Scientist: The target is a bacterial high-potential iron-sulfur protein: MSSNTPDNSRRRLLKMAATGALLAPFAKFTSQAAYAGGHEKKLELDNPQAKALQYVHVATESTSPLYKDGSICGNCIQWKGGDAEWGQCVLFAGVVVANAGWCSAWAKG

The starting minibinder is: SKLEDLVEELKERANVIFDAMGLSKEQKEAAIEAAVEILEELYEENPDLEDDPDQIINKAIAKVVSAIASGGGGNPKAILEAVKKQ

In silico complex, binder last:
């Protein structure tokens, strides 16, 4: 009996699940938890500590004389975020900074 | 004199950084003293690093920041002790 018509719907559902429609919710769930969690809010440019350290979200926008080409939070000794787009820096507890950002306390990791 | 220039620059930069961290005047003075000691050690151990003086300065400050974050806290002696544990 080749009544695969209902099985086709299940196969597509299972294929979506196998390729990550449901299991990739672990990855999306993890990413969504990061978005929705608010566990780590982004460092705001008007934060007094951010201003004092000349923090910018995009390193090439820095006007600091301390800025060196190619330096970003993501390659800073203080960076703890791995490859994440927004991650933790030791200098800014409780918030995340942009991987592509920079501040005047940058030192090569 | 190159080391003296680095120390002077470090003190100015560290003052800004430690103020941003909310350290009291006494905590800041201890943290700066610790940072200067680390800078002097980095300079003596790795003279080639002074090709990038801002990096040596910031690395010294970063070690003190890490010590403070690890619970070296508010006491001048505790800050220096925590830095030495690294």
């Amino acid at each position: 009996m080749s009544s695969n018509t209902p099985d086709n719907s299940r196969r597509r559902l299972l294929k979506m699940a196998a390729t990550g429609a449901l299991l990739a919710p672990f990855a999306k769930f993890t990413s969504q938890a990061a978005y929705a969690g608010g566990h780590e809010k982004k460092l705001e440019l008007d934060n007094p500590q951010a201003k004092a350290l000349q923090y910018v979200h995009v390193a090439t926008e820095s006007t600091s004389p301390l800025y060196k080409d190619g330096s970003i939070c993501g390659n800073c000794i203080q960076w703890k975020g791995g490859d994440a787009e927004w991650g933790q820096c030791v200098l800014f507890a409780g918030v995340v900074v942009a991987n592509a950002g920079w501040c005047s306390a940058w030192a090569k990791g | 004199s190159k080391l003296e220039d680095l120390v002077e620059e470090l003190k100015e930069r560290a003052n800004v950084i430690f103020d941003a961290m909310g350290l009291s005047k006494e905590q800041k003075e201890a943290a700066i003293e610790a940072a200067v000691e680390i800078l002097e050690e980095l300079y003596e151990e790795n003279p080639d690093l002074e090709d990038d003086p801002d990096q040596i300065i910031n690395k010294a400050i970063a070690k003190v920041v890490s010590a403070i974050a690890s619970g070296g806290g508010g006491n001048p002696k505790a800050i220096l002790e925590a830095v030495k544990k690294q």

All structures and effects on binding here are a model's predictions, presumably reasonable but not measured.

Which way does D to Q at binder position 52, in a loop, shift affinity?

Colleague: Downward; predicted affinity drops. Neither the starting design nor this variant docks reliably, so contacts cannot explain why.

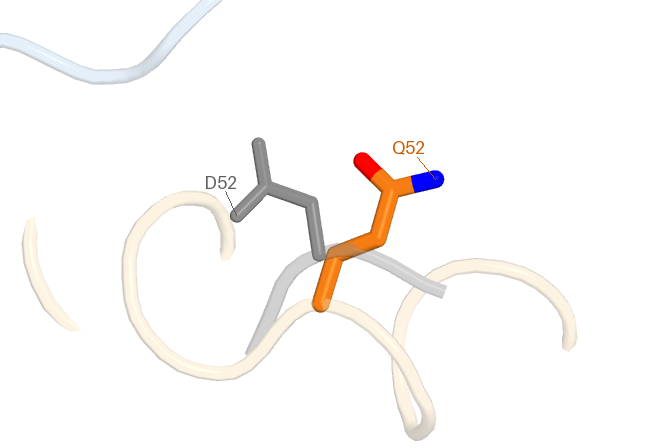
D to Q at position 52, old side chain gray and new orange, with no target residue (blue elsewhere) close enough to draw. Dashes in these pictures mark polar contacts in a single prediction; some don't hold up in repeat predictions, and the text doesn't count them.

Scientist: Following Q to E at position 55, in helix 4, how does the binder compare with the start?

Colleague: It is predicted to bind comparably, still without a settled placement. Q stays.

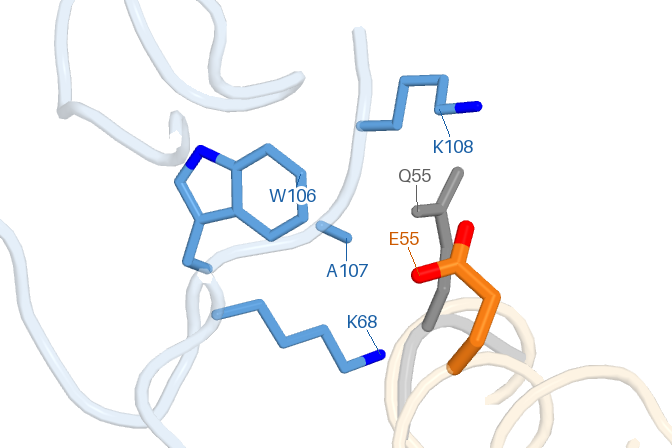
Q to E at position 55, with target K68, W106, A107 and K108.

Scientist: Would you expect D to V at loop position 52 to destabilise the complex?

Colleague: Yes, that is the prediction. The docking remains uncertain, but both substitutions here remove a negative charge, which may matter.

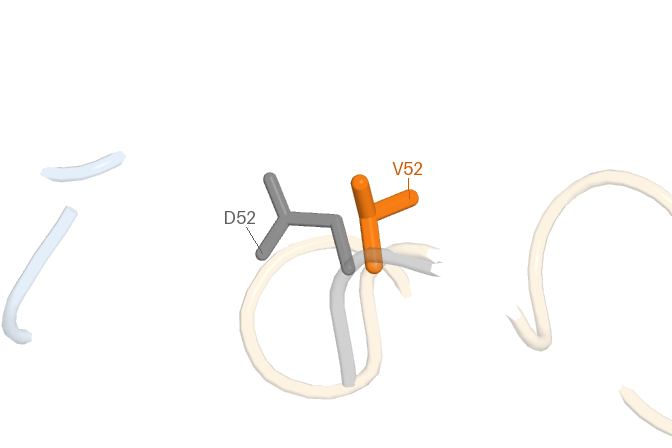
D to V at position 52, with no target residue near enough to show.

Scientist: Will the target be bound less tightly after N to H at position 58, in helix 4?

Colleague: Yes, less tightly in the model, with no dependable contacts to interpret.

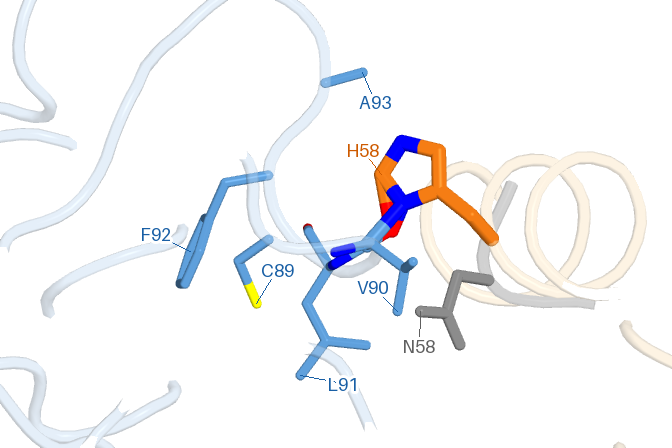
N to H at position 58, with target V90, L91 and F92.

Scientist: Predict how Q to R at position 55 shifts affinity.

Colleague: It is expected to drop. The placement is unresolved, though R faring worse than E could mean that positive charge or extra length is unwelcome.

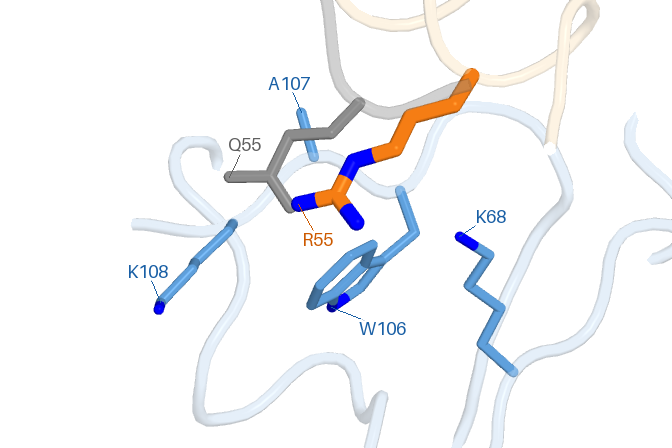
Q to R at position 55, with target K68, W106, A107 and K108.

Scientist: How does the binder compare after N to K at position 58?

Colleague: It is predicted to bind worse, again with no clear binding mode. The starting design remains the current lead.

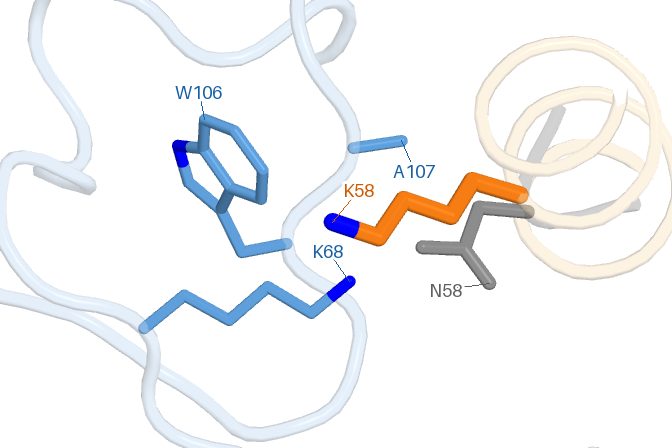
N to K at position 58, with target K68, W106 and A107.

Scientist: Would V to A at position 65, in helix 4, destabilise the complex?

Colleague: No, the modelled complex is stabilised, and this variant becomes the current lead. The binder now docks convincingly, its A65 just grazing target Q78, V90 and L91. Alanine favours helices, and its small size may let this one settle against the target's loops.

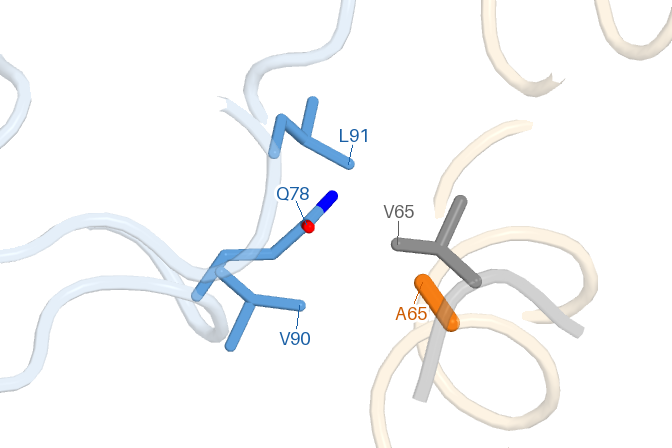
V to A at position 65, with target Q78, V90 and L91.

Scientist: Next door, binder S66 brushes target V90. Will binding be looser after S to I at position 66?

Colleague: Yes, looser by prediction, so S stays. The isoleucine rests against target Q49, L53 and L91, but with the binder docked differently. A bulky, branched side chain may not fit the earlier arrangement.

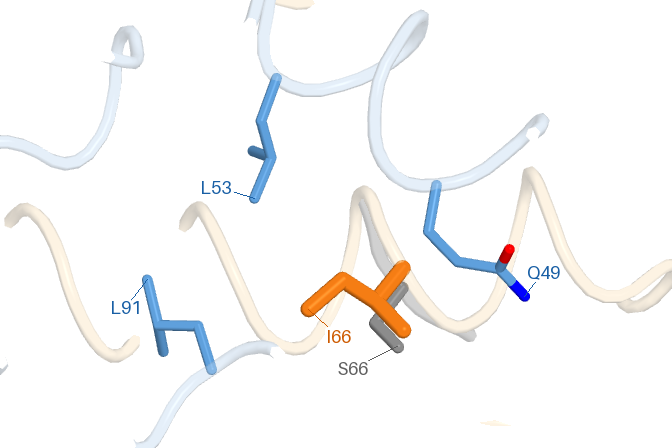
S to I at position 66, with target Q49, L53 and L91.

Scientist: In the current lead, N58 hydrogen-bonds to the backbone of target S104 and W106 and lies against A105 and W106. Which way does N to H at position 58 move affinity now?

Colleague: Sharply downward in the prediction, and the defined docking is lost. Asparagine's compact amide can both donate and accept hydrogen bonds, and a histidine ring probably cannot reproduce its fit to that backbone.

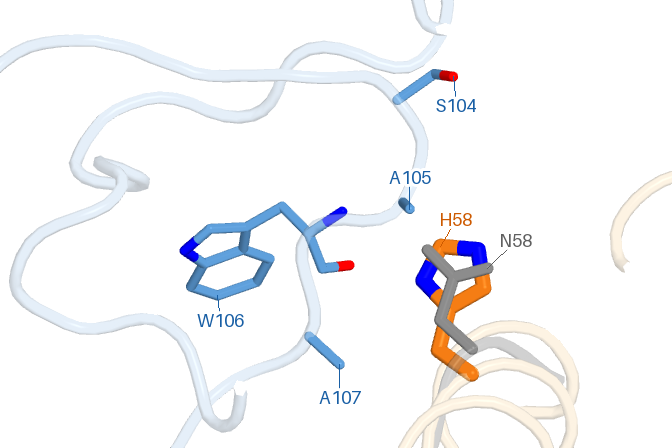
N to H at position 58, with target S104, A105, W106 and A107.

Scientist: Binder G72, in a loop, has no lasting contact with the target. How does G to A at position 72 compare?

Colleague: It is predicted to bind better and is carried forward. Alanine makes no lasting contact either, so the interface doesn't explain the gain. It may restrain a flexible loop.

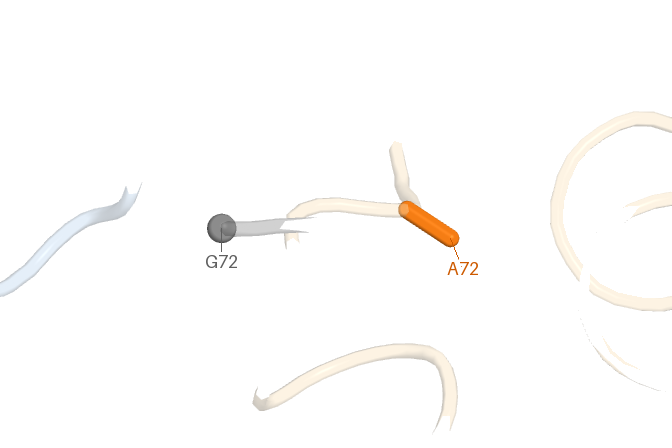
G to A at position 72, with no target residue within drawing range.

Scientist: Binder I38, in helix 2, also lacks a consistent target partner. Would I to V at position 38 destabilise the complex?

Colleague: No, computed stability stays about the same, and I is retained. Valine finds no partner either, although binder R13 loses its contact with target L66.

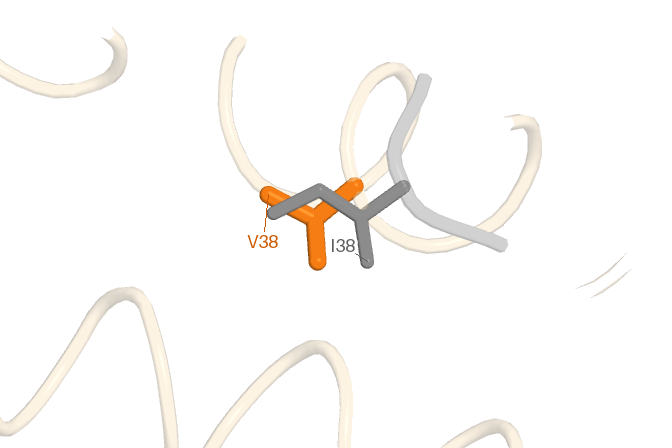
I to V at position 38, with no target residue close enough to draw.

Scientist: Binder M21, in helix 1, rests on target L91. Will the target be held less tightly after M to Y at position 21?

Colleague: Yes, far less tightly, the model suggests, and it can no longer place the binder reliably. Flexible methionine presumably moulds around the leucine in a way that a rigid ring cannot.

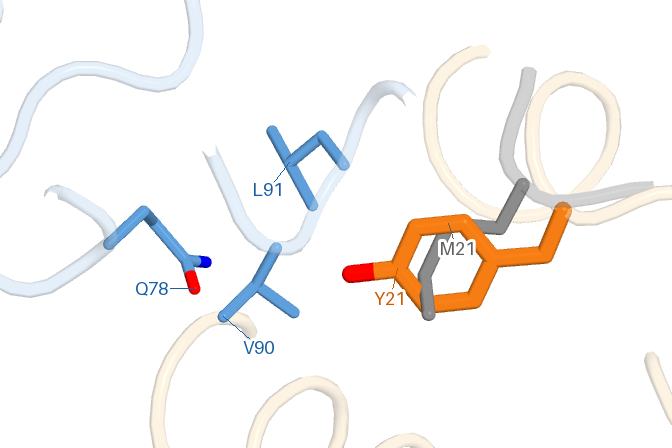
M to Y at position 21, with target Q78, V90 and L91.

Scientist: Binder Q55 leans on target W106 and hydrogen-bonds to the backbone of K108. Which way does Q to N at position 55 shift affinity?

Colleague: Upward; predicted affinity rises, making this the current lead. Asparagine keeps the backbone bond and gives up the W106 contact, while binder D54 gains a salt bridge to target K68. The shorter amide may help that charged pair meet.

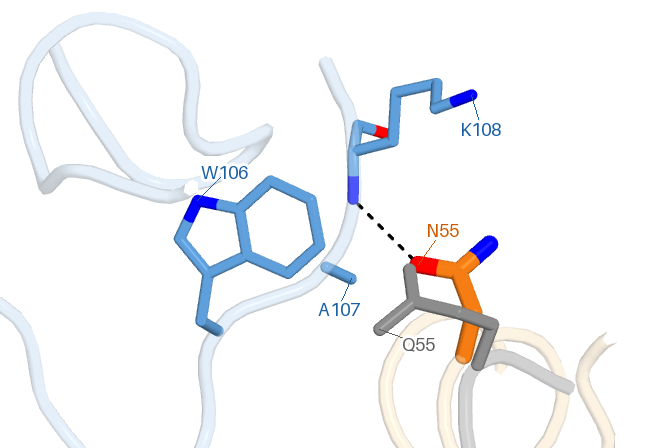
Q to N at position 55, with target W106, A107 and K108.

Scientist: Binder N58 still bonds to the backbone of target S104 and W106, and now touches A105 through A107. Following N to R at position 58, how does the binder compare?

Colleague: It is expected to bind worse. Arginine still touches target W106 and A107 but bonds to the L66 backbone instead, and the binder shifts. Its A20, S66 and A69 gain contacts with target A52, Q78 and L91 respectively, while its I17 and M21 leave L91 and its A20 leaves Q49. H, K and R have all fared worse here, suggesting a site sized for asparagine.

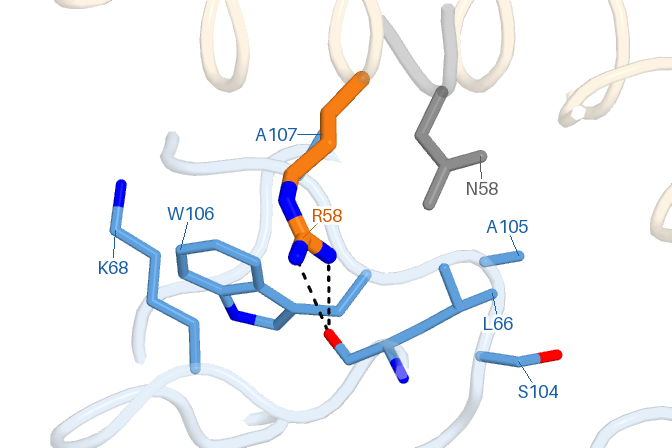
N to R at position 58, with target L66, K68 and S104 through A107.

Scientist: Binder M21 still sits against target L91. Would M to Y at position 21 destabilise the complex in the current lead?

Colleague: Yes, the predicted loss is again large. Tyrosine contacts target Q49 and L91 and hydrogen-bonds to the L91 backbone. But the binder moves, separating its A20 from target L53 and its D54 from target L66. The new bond apparently cannot repay the cost of fitting the ring.

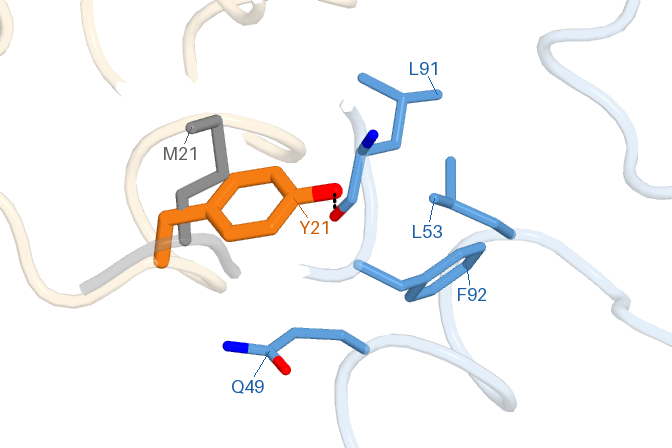
M to Y at position 21, with target Q49, L53, L91 and F92.

Scientist: Binder A20, in helix 1, touches target Q49 and L53. Will binding be less tight after A to V at position 20?

Colleague: No, it is predicted to be tighter, and the substitution is kept. Valine holds both contacts and also reaches target F92, probably filling more of this hydrophobic patch.

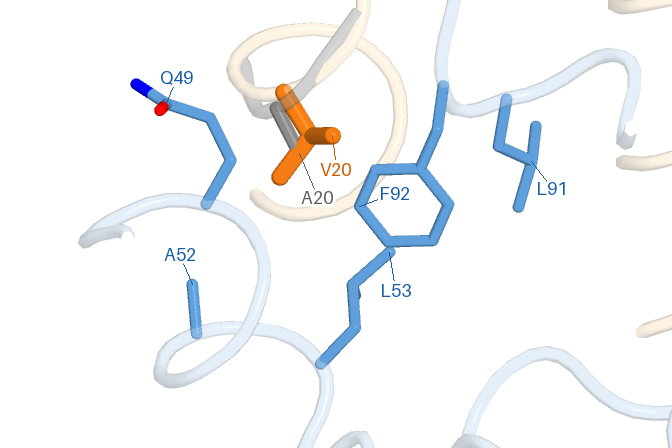
A to V at position 20, with target Q49, A52, L53, L91 and F92.

Scientist: With that valine against target Q49, L53 and F92, predict how V to H at position 20 shifts affinity.

Colleague: Computed affinity falls steeply. Histidine touches target Q49 and A52, and its backbone hydrogen-bonds to Q49, but it loses L53 and F92. Binder V16 also parts from target A52, and binder M21 from target L91. The ring seems too large and polar for this patch.

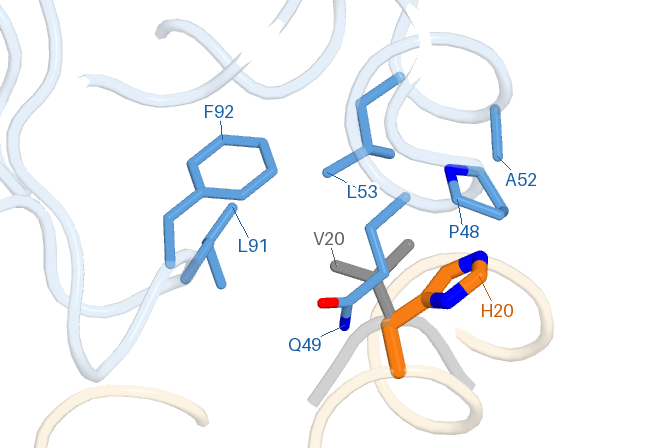
V to H at position 20, with target Q49, A52, L53, L91 and F92.

Scientist: Binder N15, also in helix 1, makes no regular target contact. How does N to S at position 15 compare?

Colleague: It binds comparably in the model, so N stays. Serine doesn't engage the target either, which probably explains the tolerance.

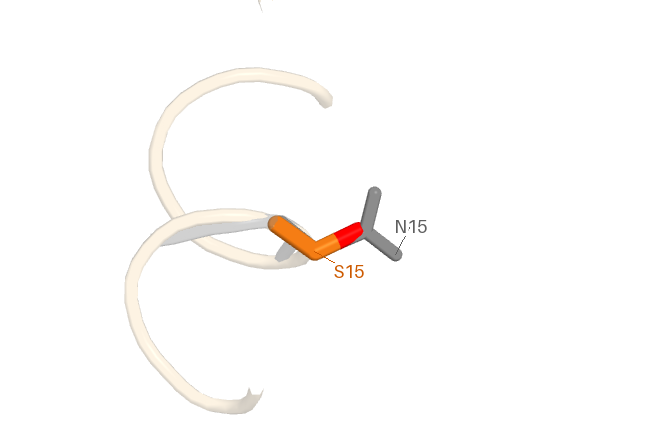
N to S at position 15, with no target residue near enough to show.

Scientist: Binder R13, in the same helix, lies against target L66. Would you expect R to Y at position 13 to destabilise the complex?

Colleague: Yes, severely, according to the prediction. Tyrosine still touches L66, so that contact alone doesn't explain the loss. The binder shifts, hinting that arginine's flexibility or charge helps position it.

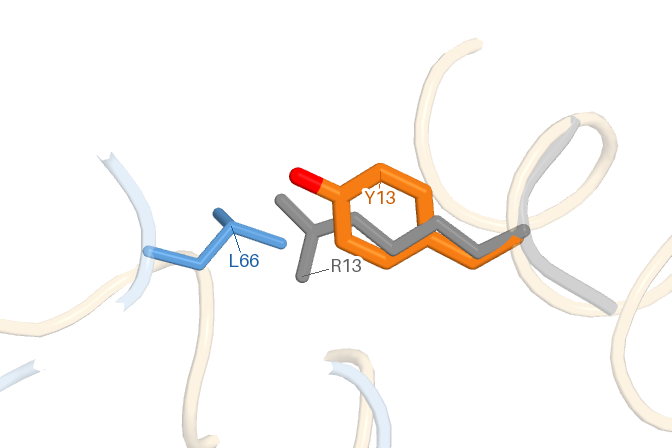
R to Y at position 13, with target L66.

Scientist: Which design is best overall?

Colleague: The one combining V to A at position 65, G to A at position 72, Q to N at position 55 and A to V at position 20. It is predicted to bind far better than the start, with a confidently modelled interface.

Its sequence is: SKLEDLVEELKERANVIFDVMGLSKEQKEAAIEAAVEILEELYEENPDLEDDPDNIINKAIAKVASAIASGAGGNPKAILEAVKKQ

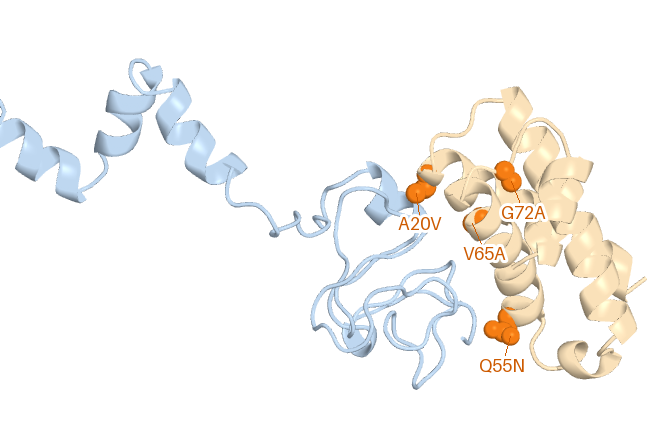
The final complex, target pale blue and binder pale orange, with side chains that differ from the start as orange spheres.

Scientist: What does this target want from a binder?

Colleague: The predictions favour nonpolar packing from binder helix 1: V16 on target A52, I17 on target L91 and A105, a compact V20 on target Q49, L53 and F92, and a flexible M21 on target L91. Binder R13 adds a contact with target L66.

From binder helix 4, they favour short amides that hydrogen-bond to the target's backbone, N58 to S104 and W106, and N55 to K108. Acidic binder residues D52 and D54 pair with target K68, and the binder's small A62 sits on target Q78. Alanine is also preferred at binder positions 65 and 72.

The predictions argue against removing the binder's charge at 52, putting arginine at 55, enlarging 58 or 66, or placing rings at 13, 20 or 21. Several of those larger side chains make new contacts, but at the apparent expense of the overall fit.